The target is mitochondrial adrenodoxin-like protein 1.

Target sequence: MARAALQRGKVHFITSEGEKIDVKATEGDTMLDLAQRYDIDLECACEGSLACSTCHVICEPDYYDKMEEPSDEENDMLDLAFGLTETSRLGCQIEMSEELDGLTVRIPSATRNLRVDGSKPTHH

Starting nanobody, numbered sequentially along its chain: QLQLVESGGGLVQAGGSMRLSCAASRNINNFTMGWHRQAPGKQRELVAKIISGDTDYADSVKGRFTISRDNTKNTVYLQMNSLKVEDTAVYYCAAIDLEEMERYWGQGTQVTVSS

Backbone model:
């Protein structure tokens, strides 16, 4: 009988430098969770609180169409991202599921670290 | 800027085999390559994709279809074995640019599986 461990999904990250890094994910892992776990250089100045757009990723179109629609709050924050595309999401908002097994995301080479109130992140 | 030309389609009896080819107009190293199919009255669906050495398949074709590539010829293949009537469709080669995630399509090739 198949178990949850046997149904782990795959995610492909394309880093800002063009390196492909393949990771294993379980249901509910966000792209931010995976990046942190595998030490992939994905910024998230607000640590997933939807107060920044630094965890911007560009999603493979066939898988983007399978994702839940972004909330209005996510869309508002995404509009501040540099290099926005039709398949852009915030990495902290994409949760892995069985339907997304094989997903590729690209980390853009430039981001803007701009909070809604104009403040800069305190992390250095 | 990227042209894709499929070939190898045609008529085949159920249980038979067929290999599709997709010739790209330039180097495909920085692309995800894939095959989609569209049966009459149905939406186009992803059948197989290959990114570097990793392959992914639709459940309906696992174990019967194999995607592969030859980077020296800028060509992607779909080997289809144990074909079923349900595999009848137009098969499209697709490429996704890994930098912009922009998709490119071929013109398609008809595969017809007769009983």
């Amino acid at each position: 009988m198949a178990r949850a461990a046997l149904q782990r999904g795959k995610v492909h990250f394309i880093t800002s430098e063009g390196e492909k890094i393949d990771v294993k994910a379980t249901e509910g892992d966000t792209m931010l969770d995976l990046a942190q776990r595998y030490d992939i250089d994905l910024e998230c100045a607000c640590e997933g609180s939807l107060a920044c757009s630094t965890c911007h990723v560009i999603c493979e179109p066939d898988y983007y169409d399978k994702m839940e629609e972004p909330s209005d709050e996510e869309n508002d924050m995404l509009d501040l991202a540099f290099g926005l595309t039709e398949t852009s999401r915030l990495g902290c908002q994409i949760e892995m599921s069985e339907e997304l097994d094989g997903l590729t995301v690209r980390i853009p080479s430039a981001t803007r670290n701009l909070r809604v109130d104009g403040s800069k992140p305190t992390h250095h | 800027q990227l042209q894709l030309v499929e070939s190898g389609g045609g008529l085949v009896q159920a249980g038979g085999s067929m290999r599709l080819s997709c010739a790209a107009s330039r180097n495909i190293n920085n692309f995800t390559m894939g095959w989609h199919r569209q049966a009459p009255g149905k939406q186009r669906e992803l059948v197989a994709k290959i990114i570097s050495g990793d392959t992914d398949y639709a459940d309906s074709v696992k174990g019967r279809f194999t995607i592969s590539r030859d980077n020296t010829k800028n060509t992607v293949y779909l080997q289809m074995n144990s074909l079923k009537v349900e595999d009848t469709a137009v098969y499209y080669c697709a490429a996704i640019d890994l930098e912009e995630m922009e998709r490119y399509w071929g013109q398609g090739t008809q595969v017809t599986v007769s009983s």

All structures and outcomes here come from computation, and none from experiment.

What happens when the nanobody's CDR3 takes the swap Arg103 to Gly?

Result: The modelled interface deteriorates. Arg103 forms a salt bridge with the target's Asp62, which glycine cannot supply, and the variant cannot be placed reliably. The starting design remains the current lead.

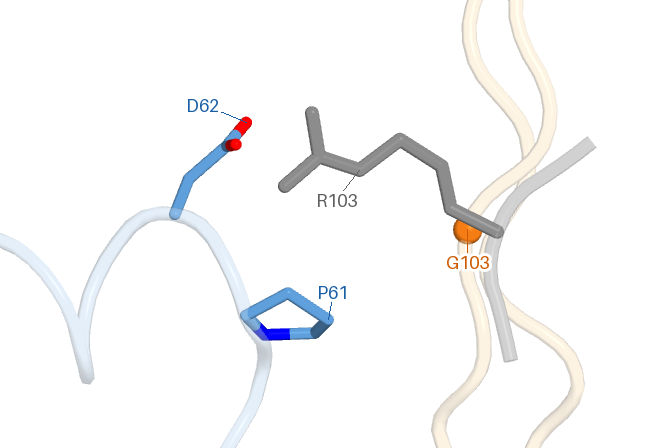
Arg103 to Gly near target Pro61 and Asp62, with the old side chain gray, the new residue orange and the target blue. Dashes in these pictures mark polar contacts in a single prediction; some don't hold up in repeat predictions, and the text doesn't count them.

What about Arg103 to Ala?

Result: This swap is predicted to be tolerated, but is not kept. Alanine makes no consistent target contact, so the salt bridge seems dispensable. Glycine's cost may instead come from extra backbone flexibility.

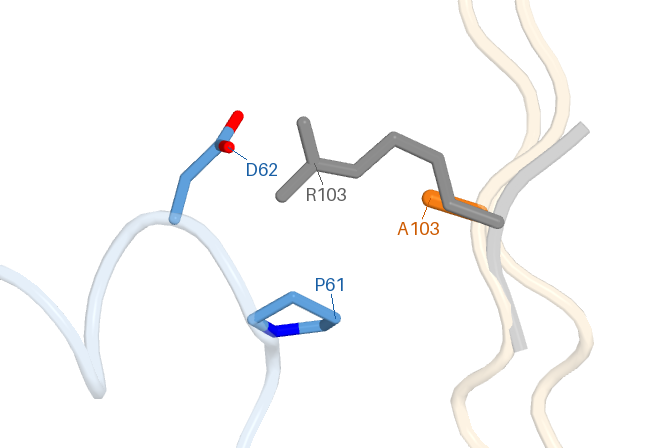
Arg103 to Ala beside target Pro61 and Asp62.

And Arg103 to Gln?

Result: Predicted affinity is about level, and the current lead stays. Glutamine trades the salt bridge for a hydrogen bond to target Asp62 and rests against neighboring Pro61.

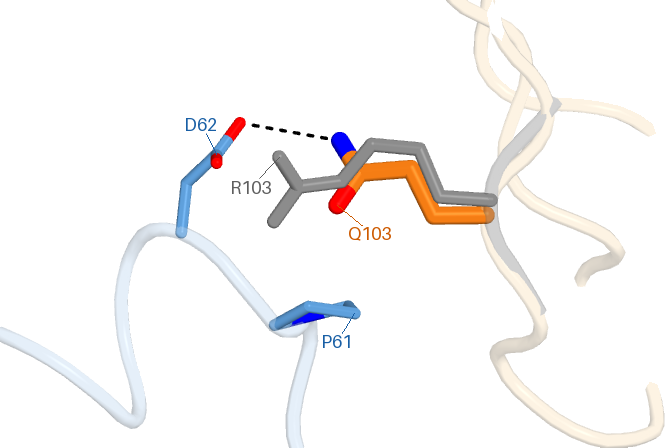
Arg103 to Gln beside target Pro61 and Asp62.

How does Glu99 to Tyr, also in CDR3, fare?

Result: The modelled interface holds steady, and the swap is set aside. Tyrosine keeps the backbone hydrogen bond to target Arg106 and adds packing against it. Elsewhere, binder Asp56 comes near the like-charged target Asp101.

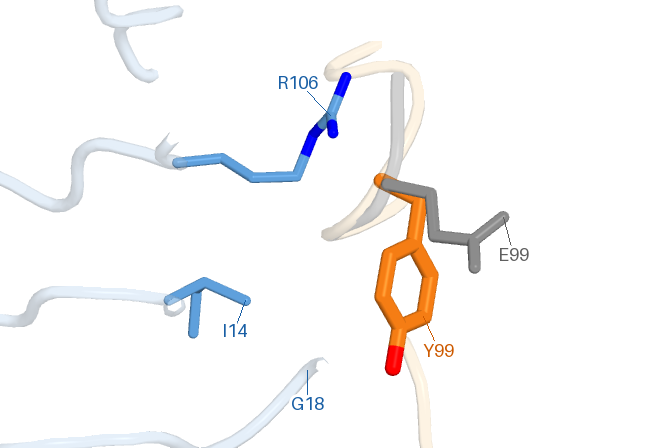
Glu99 to Tyr with target Ile14, Gly18 and Arg106.

What if Lys49 to Phe in CDR2 is paired with Met101 to Leu in CDR3?

Result: Predicted affinity decreases sharply. Lys49 packs against target Glu60 and Tyr63, forms a salt bridge with Glu60 and hydrogen-bonds to the Gly102 backbone. Met101 lies against target Ile58, Glu60 and Thr104. The variant has no dependable pose, and this round cannot apportion the damage.

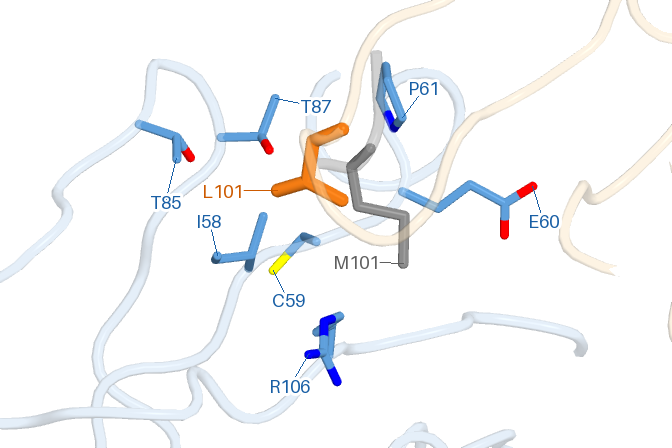
Met101 to Leu, overlaid on the earlier design's pose, near target Ile58, Glu60 and Arg106.

What does Lys49 to Asn do alone?

Result: It is predicted to be severely damaging, leaving the nanobody's placement uncertain. Short, neutral asparagine probably cannot replace lysine's long reach and positive charge beside target Glu60.

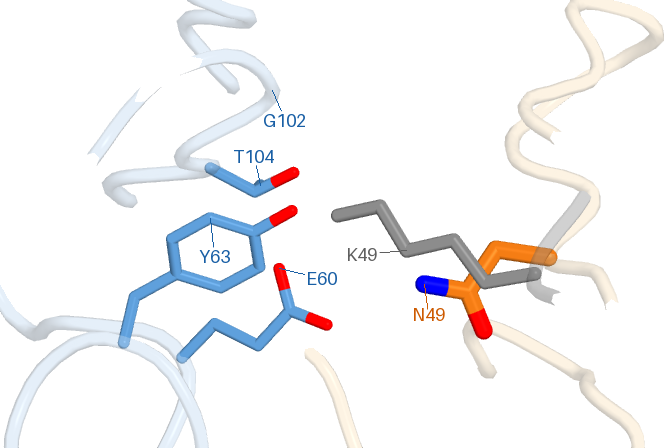
Lys49 to Asn among target Glu60, Tyr63, Gly102 and Thr104.

What follows from Asp54 to His in CDR2?

Result: The modelled interface deteriorates. Asp54 touches target His12 and forms a salt bridge with Lys20, though it sits near the acidic Asp22. Losing the attraction may outweigh easing the repulsion, but no trustworthy pose is available to confirm this.

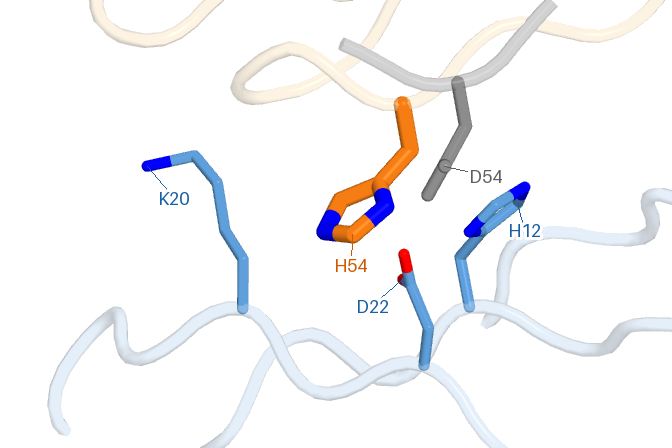
Asp54 to His with target His12, Lys20 and Asp22.

How about Ser52 to Thr in the same loop?

Result: Predicted affinity hardly moves, so serine stays. Both residues lean on target Lys20, and the extra methyl group finds no new partner.

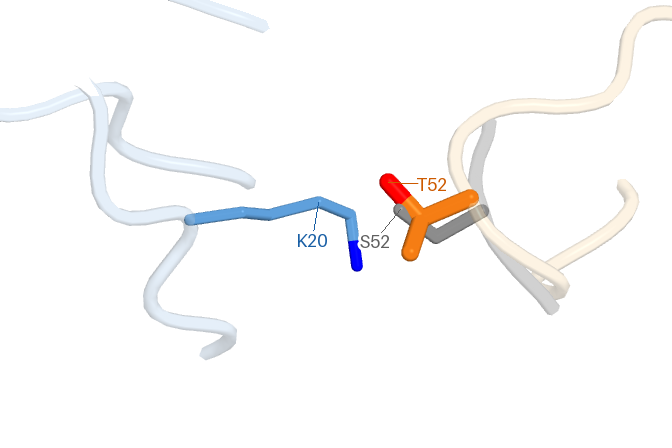
Ser52 to Thr next to target Lys20.

What comes of combining Asp56 to Ser in CDR2 with Met101 to Trp?

Result: The modelled interface deteriorates badly, and no clear binding arrangement emerges. Serine cannot reproduce Asp56's salt bridge with target Lys10, while tryptophan may be too bulky for methionine's site. Either could be responsible.

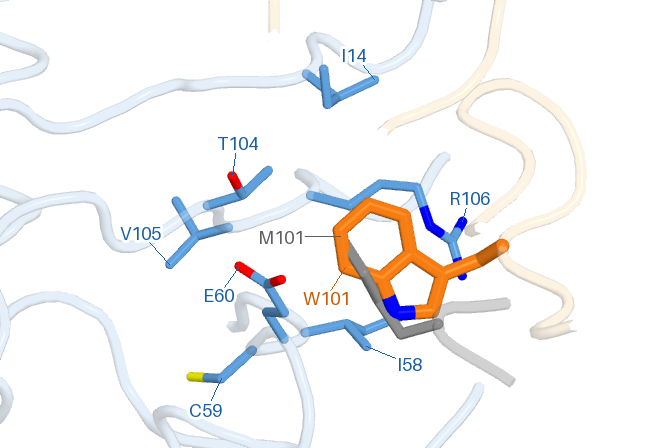
Met101 to Trp near target Ile58, Glu60, Thr104 and Arg106.

What is the effect of Glu100 to Asp in CDR3?

Result: Predicted affinity increases, and this variant becomes the current lead. The side chain shortens by one carbon and keeps its charge. Both versions only graze target Ile58, so their contacts do not explain the gain.

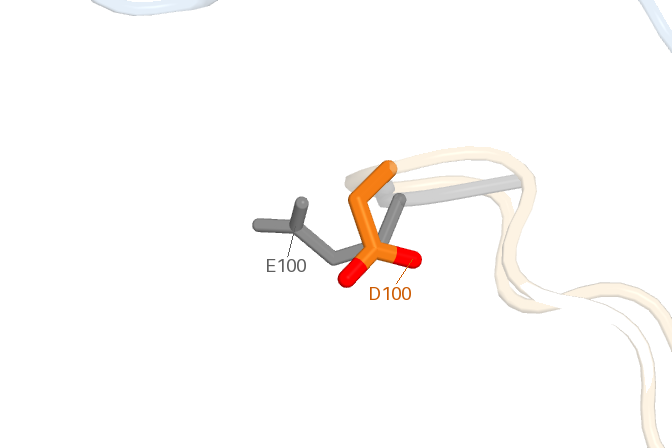
Glu100 to Asp, with no target residue near enough to draw.

With Asp100 in place, what does Ile51 to Trp in CDR2 do?

Result: The swap is predicted to be highly damaging. Isoleucine rests on target His12, in a strand. Tryptophan instead meets target Ile14 and Lys20, with a backbone hydrogen bond to the latter. Binder Met101 also loses contact with target Thr104 and Arg106, suggesting that the large ring shifts the wider fit.

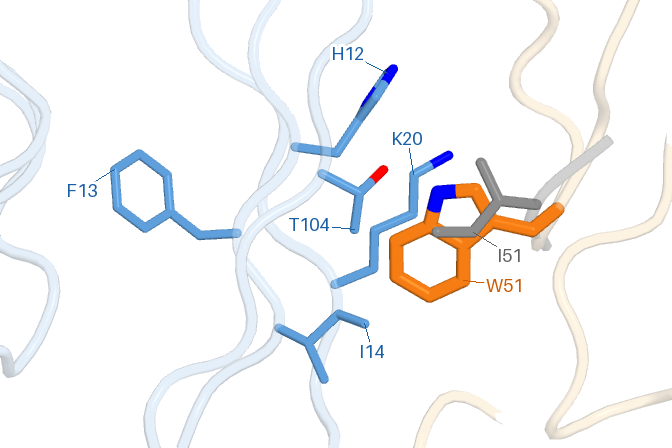
Ile51 to Trp near target His12, Ile14 and Lys20.

And Ile51 to Asn?

Result: Predicted affinity decreases steeply. Asparagine touches target Lys20 instead of His12, and binder Met101 parts from target Glu60. Since a large aromatic and a small polar residue both fare poorly, isoleucine's compact, nonpolar fit appears to matter.

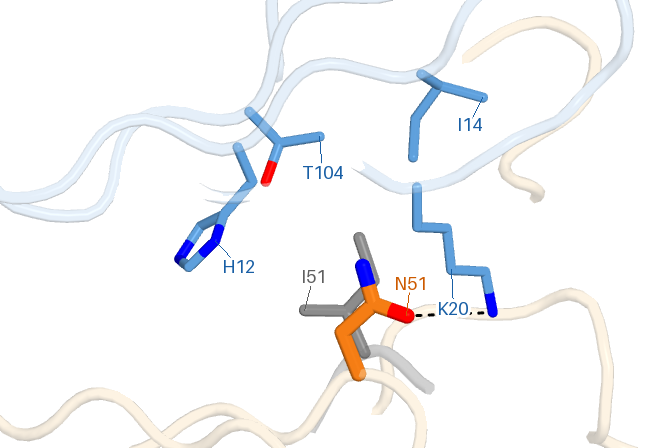
Ile51 to Asn near target His12, Ile14 and Lys20.

How do Ile96 to Tyr and Glu99 to Tyr behave together in CDR3?

Result: The pair is predicted to be damaging. Tyr96 keeps the packing against target Glu60 and Pro61 and adds a hydrogen bond to Glu60. Tyr99 exchanges the current lead's salt bridge to target Arg106 for packing and a backbone hydrogen bond, while binder Met101 loses touch with that arginine. Tyr99 was tolerated earlier, but in a different lead, so Tyr96 cannot be singled out.

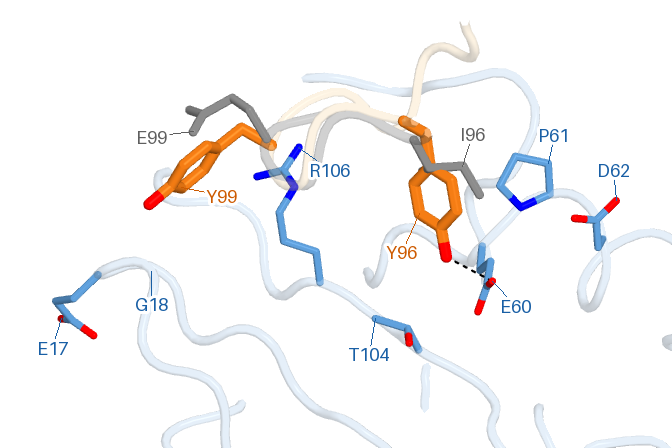
Ile96 to Tyr and Glu99 to Tyr with target Glu60, Pro61 and Arg106.

What happens with Met101 to Ile?

Result: The modelled interface deteriorates greatly. In the current lead, methionine spreads across target Ile58, Cys59, Glu60, Thr104, Val105 and Arg106. The variant cannot be positioned with confidence. Isoleucine is also hydrophobic, so methionine's flexible, unbranched shape is probably what suits these strands.

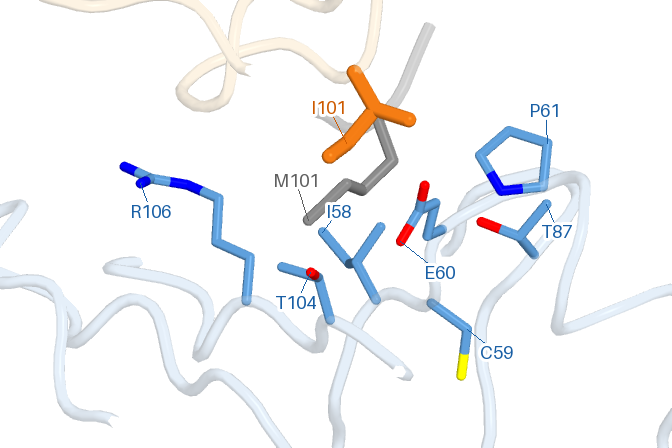
Met101 to Ile near target Ile58, Glu60, Thr104 and Arg106.

What about Lys49 to Val together with Met101 to Trp?

Result: Predicted affinity decreases by a wide margin, and the pose is unresolved. Valine cannot make lysine's salt bridge to target Glu60 or its hydrogen bonds to Gly102 and Thr104. Tryptophan may add crowding, though it is not tested alone.

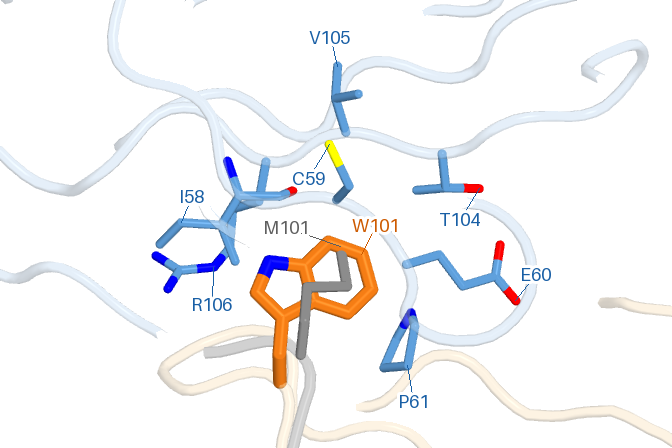
Met101 to Trp among target Ile58, Glu60, Val105 and Arg106.

What if Ile96 to Leu accompanies Arg103 to Tyr?

Result: The combination is predicted to be advantageous, and both swaps join Asp100 in the current lead. Leu96 touches target Glu60 but no longer Pro61. Tyr103 gives up the salt bridge, lies against the helical target residues Pro61 and Asp62, and hydrogen-bonds to Glu60 and Asp62. Binder Asp54 also gains a salt bridge with target Lys10. A ring bearing a hydroxyl plausibly suits a proline flanked by acids, but the credit belongs to the pair.

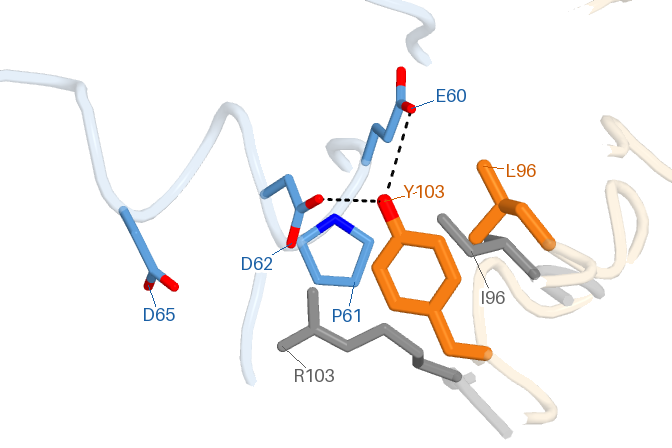
Ile96 to Leu and Arg103 to Tyr with target Glu60, Pro61 and Asp62.

How does this lead respond to Asp56 to Tyr?

Result: The modelled interface improves, and the swap is kept. Tyrosine loses the salt bridge with target Lys10, retains a hydrogen bond to His12, and packs against His12 and the loop residues Asp101 and Gly102. A neutral ring may fit this partly acidic patch better than a carboxylate does. Binder Asn29 and Glu99 gain backbone hydrogen bonds to target Lys20 and Arg106, respectively. Meanwhile, binder Leu46 leaves target Tyr63, and binder Thr55 loses its backbone hydrogen bond to target Lys10.

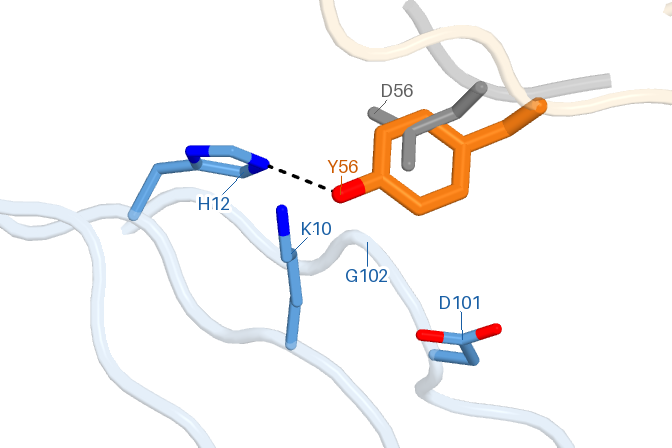
Asp56 to Tyr with target Lys10, His12, Asp101 and Gly102.

Which design comes out best overall?

It carries Asp56 to Tyr, Ile96 to Leu, Glu100 to Asp and Arg103 to Tyr. Its interface is confidently modelled and is predicted to be far better than the starting one.

Final sequence: QLQLVESGGGLVQAGGSMRLSCAASRNINNFTMGWHRQAPGKQRELVAKIISGDTYYADSVKGRFTISRDNTKNTVYLQMNSLKVEDTAVYYCAALDLEDMEYYWGQGTQVTVSS

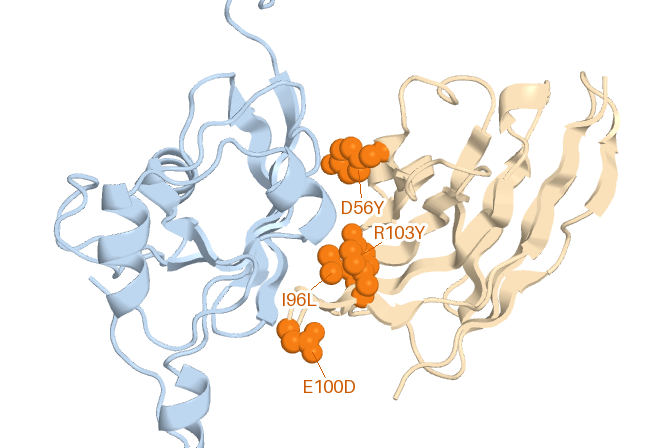
The final complex, with the target pale blue, the nanobody pale orange and the changed side chains as orange spheres.

What does this target want from a binder?

The predictions favor an interface carried by three binder residues: a long, positive Lys49 at target Glu60, a compact, nonpolar Ile51 on target His12, and a flexible Met101 across target Ile58 and Thr104. Every variant altering them fares much worse in the models.

Around these, the predictions favor an acidic Asp54 near the target's lysines, an aromatic Tyr56 against target His12 and the Asp101 loop, and Leu96 paired with Tyr103 along target Glu60 to Asp62. They also prefer binder Asp100, for unclear reasons. Binder positions 52 and 99 show some latitude, and 103 needs no positive charge.

In the binder, the predictions argue against glycine at 103, histidine at 54, tyrosines at both 96 and 99, a neutral residue at 49, a bulky or polar one at 51, and branching at 101.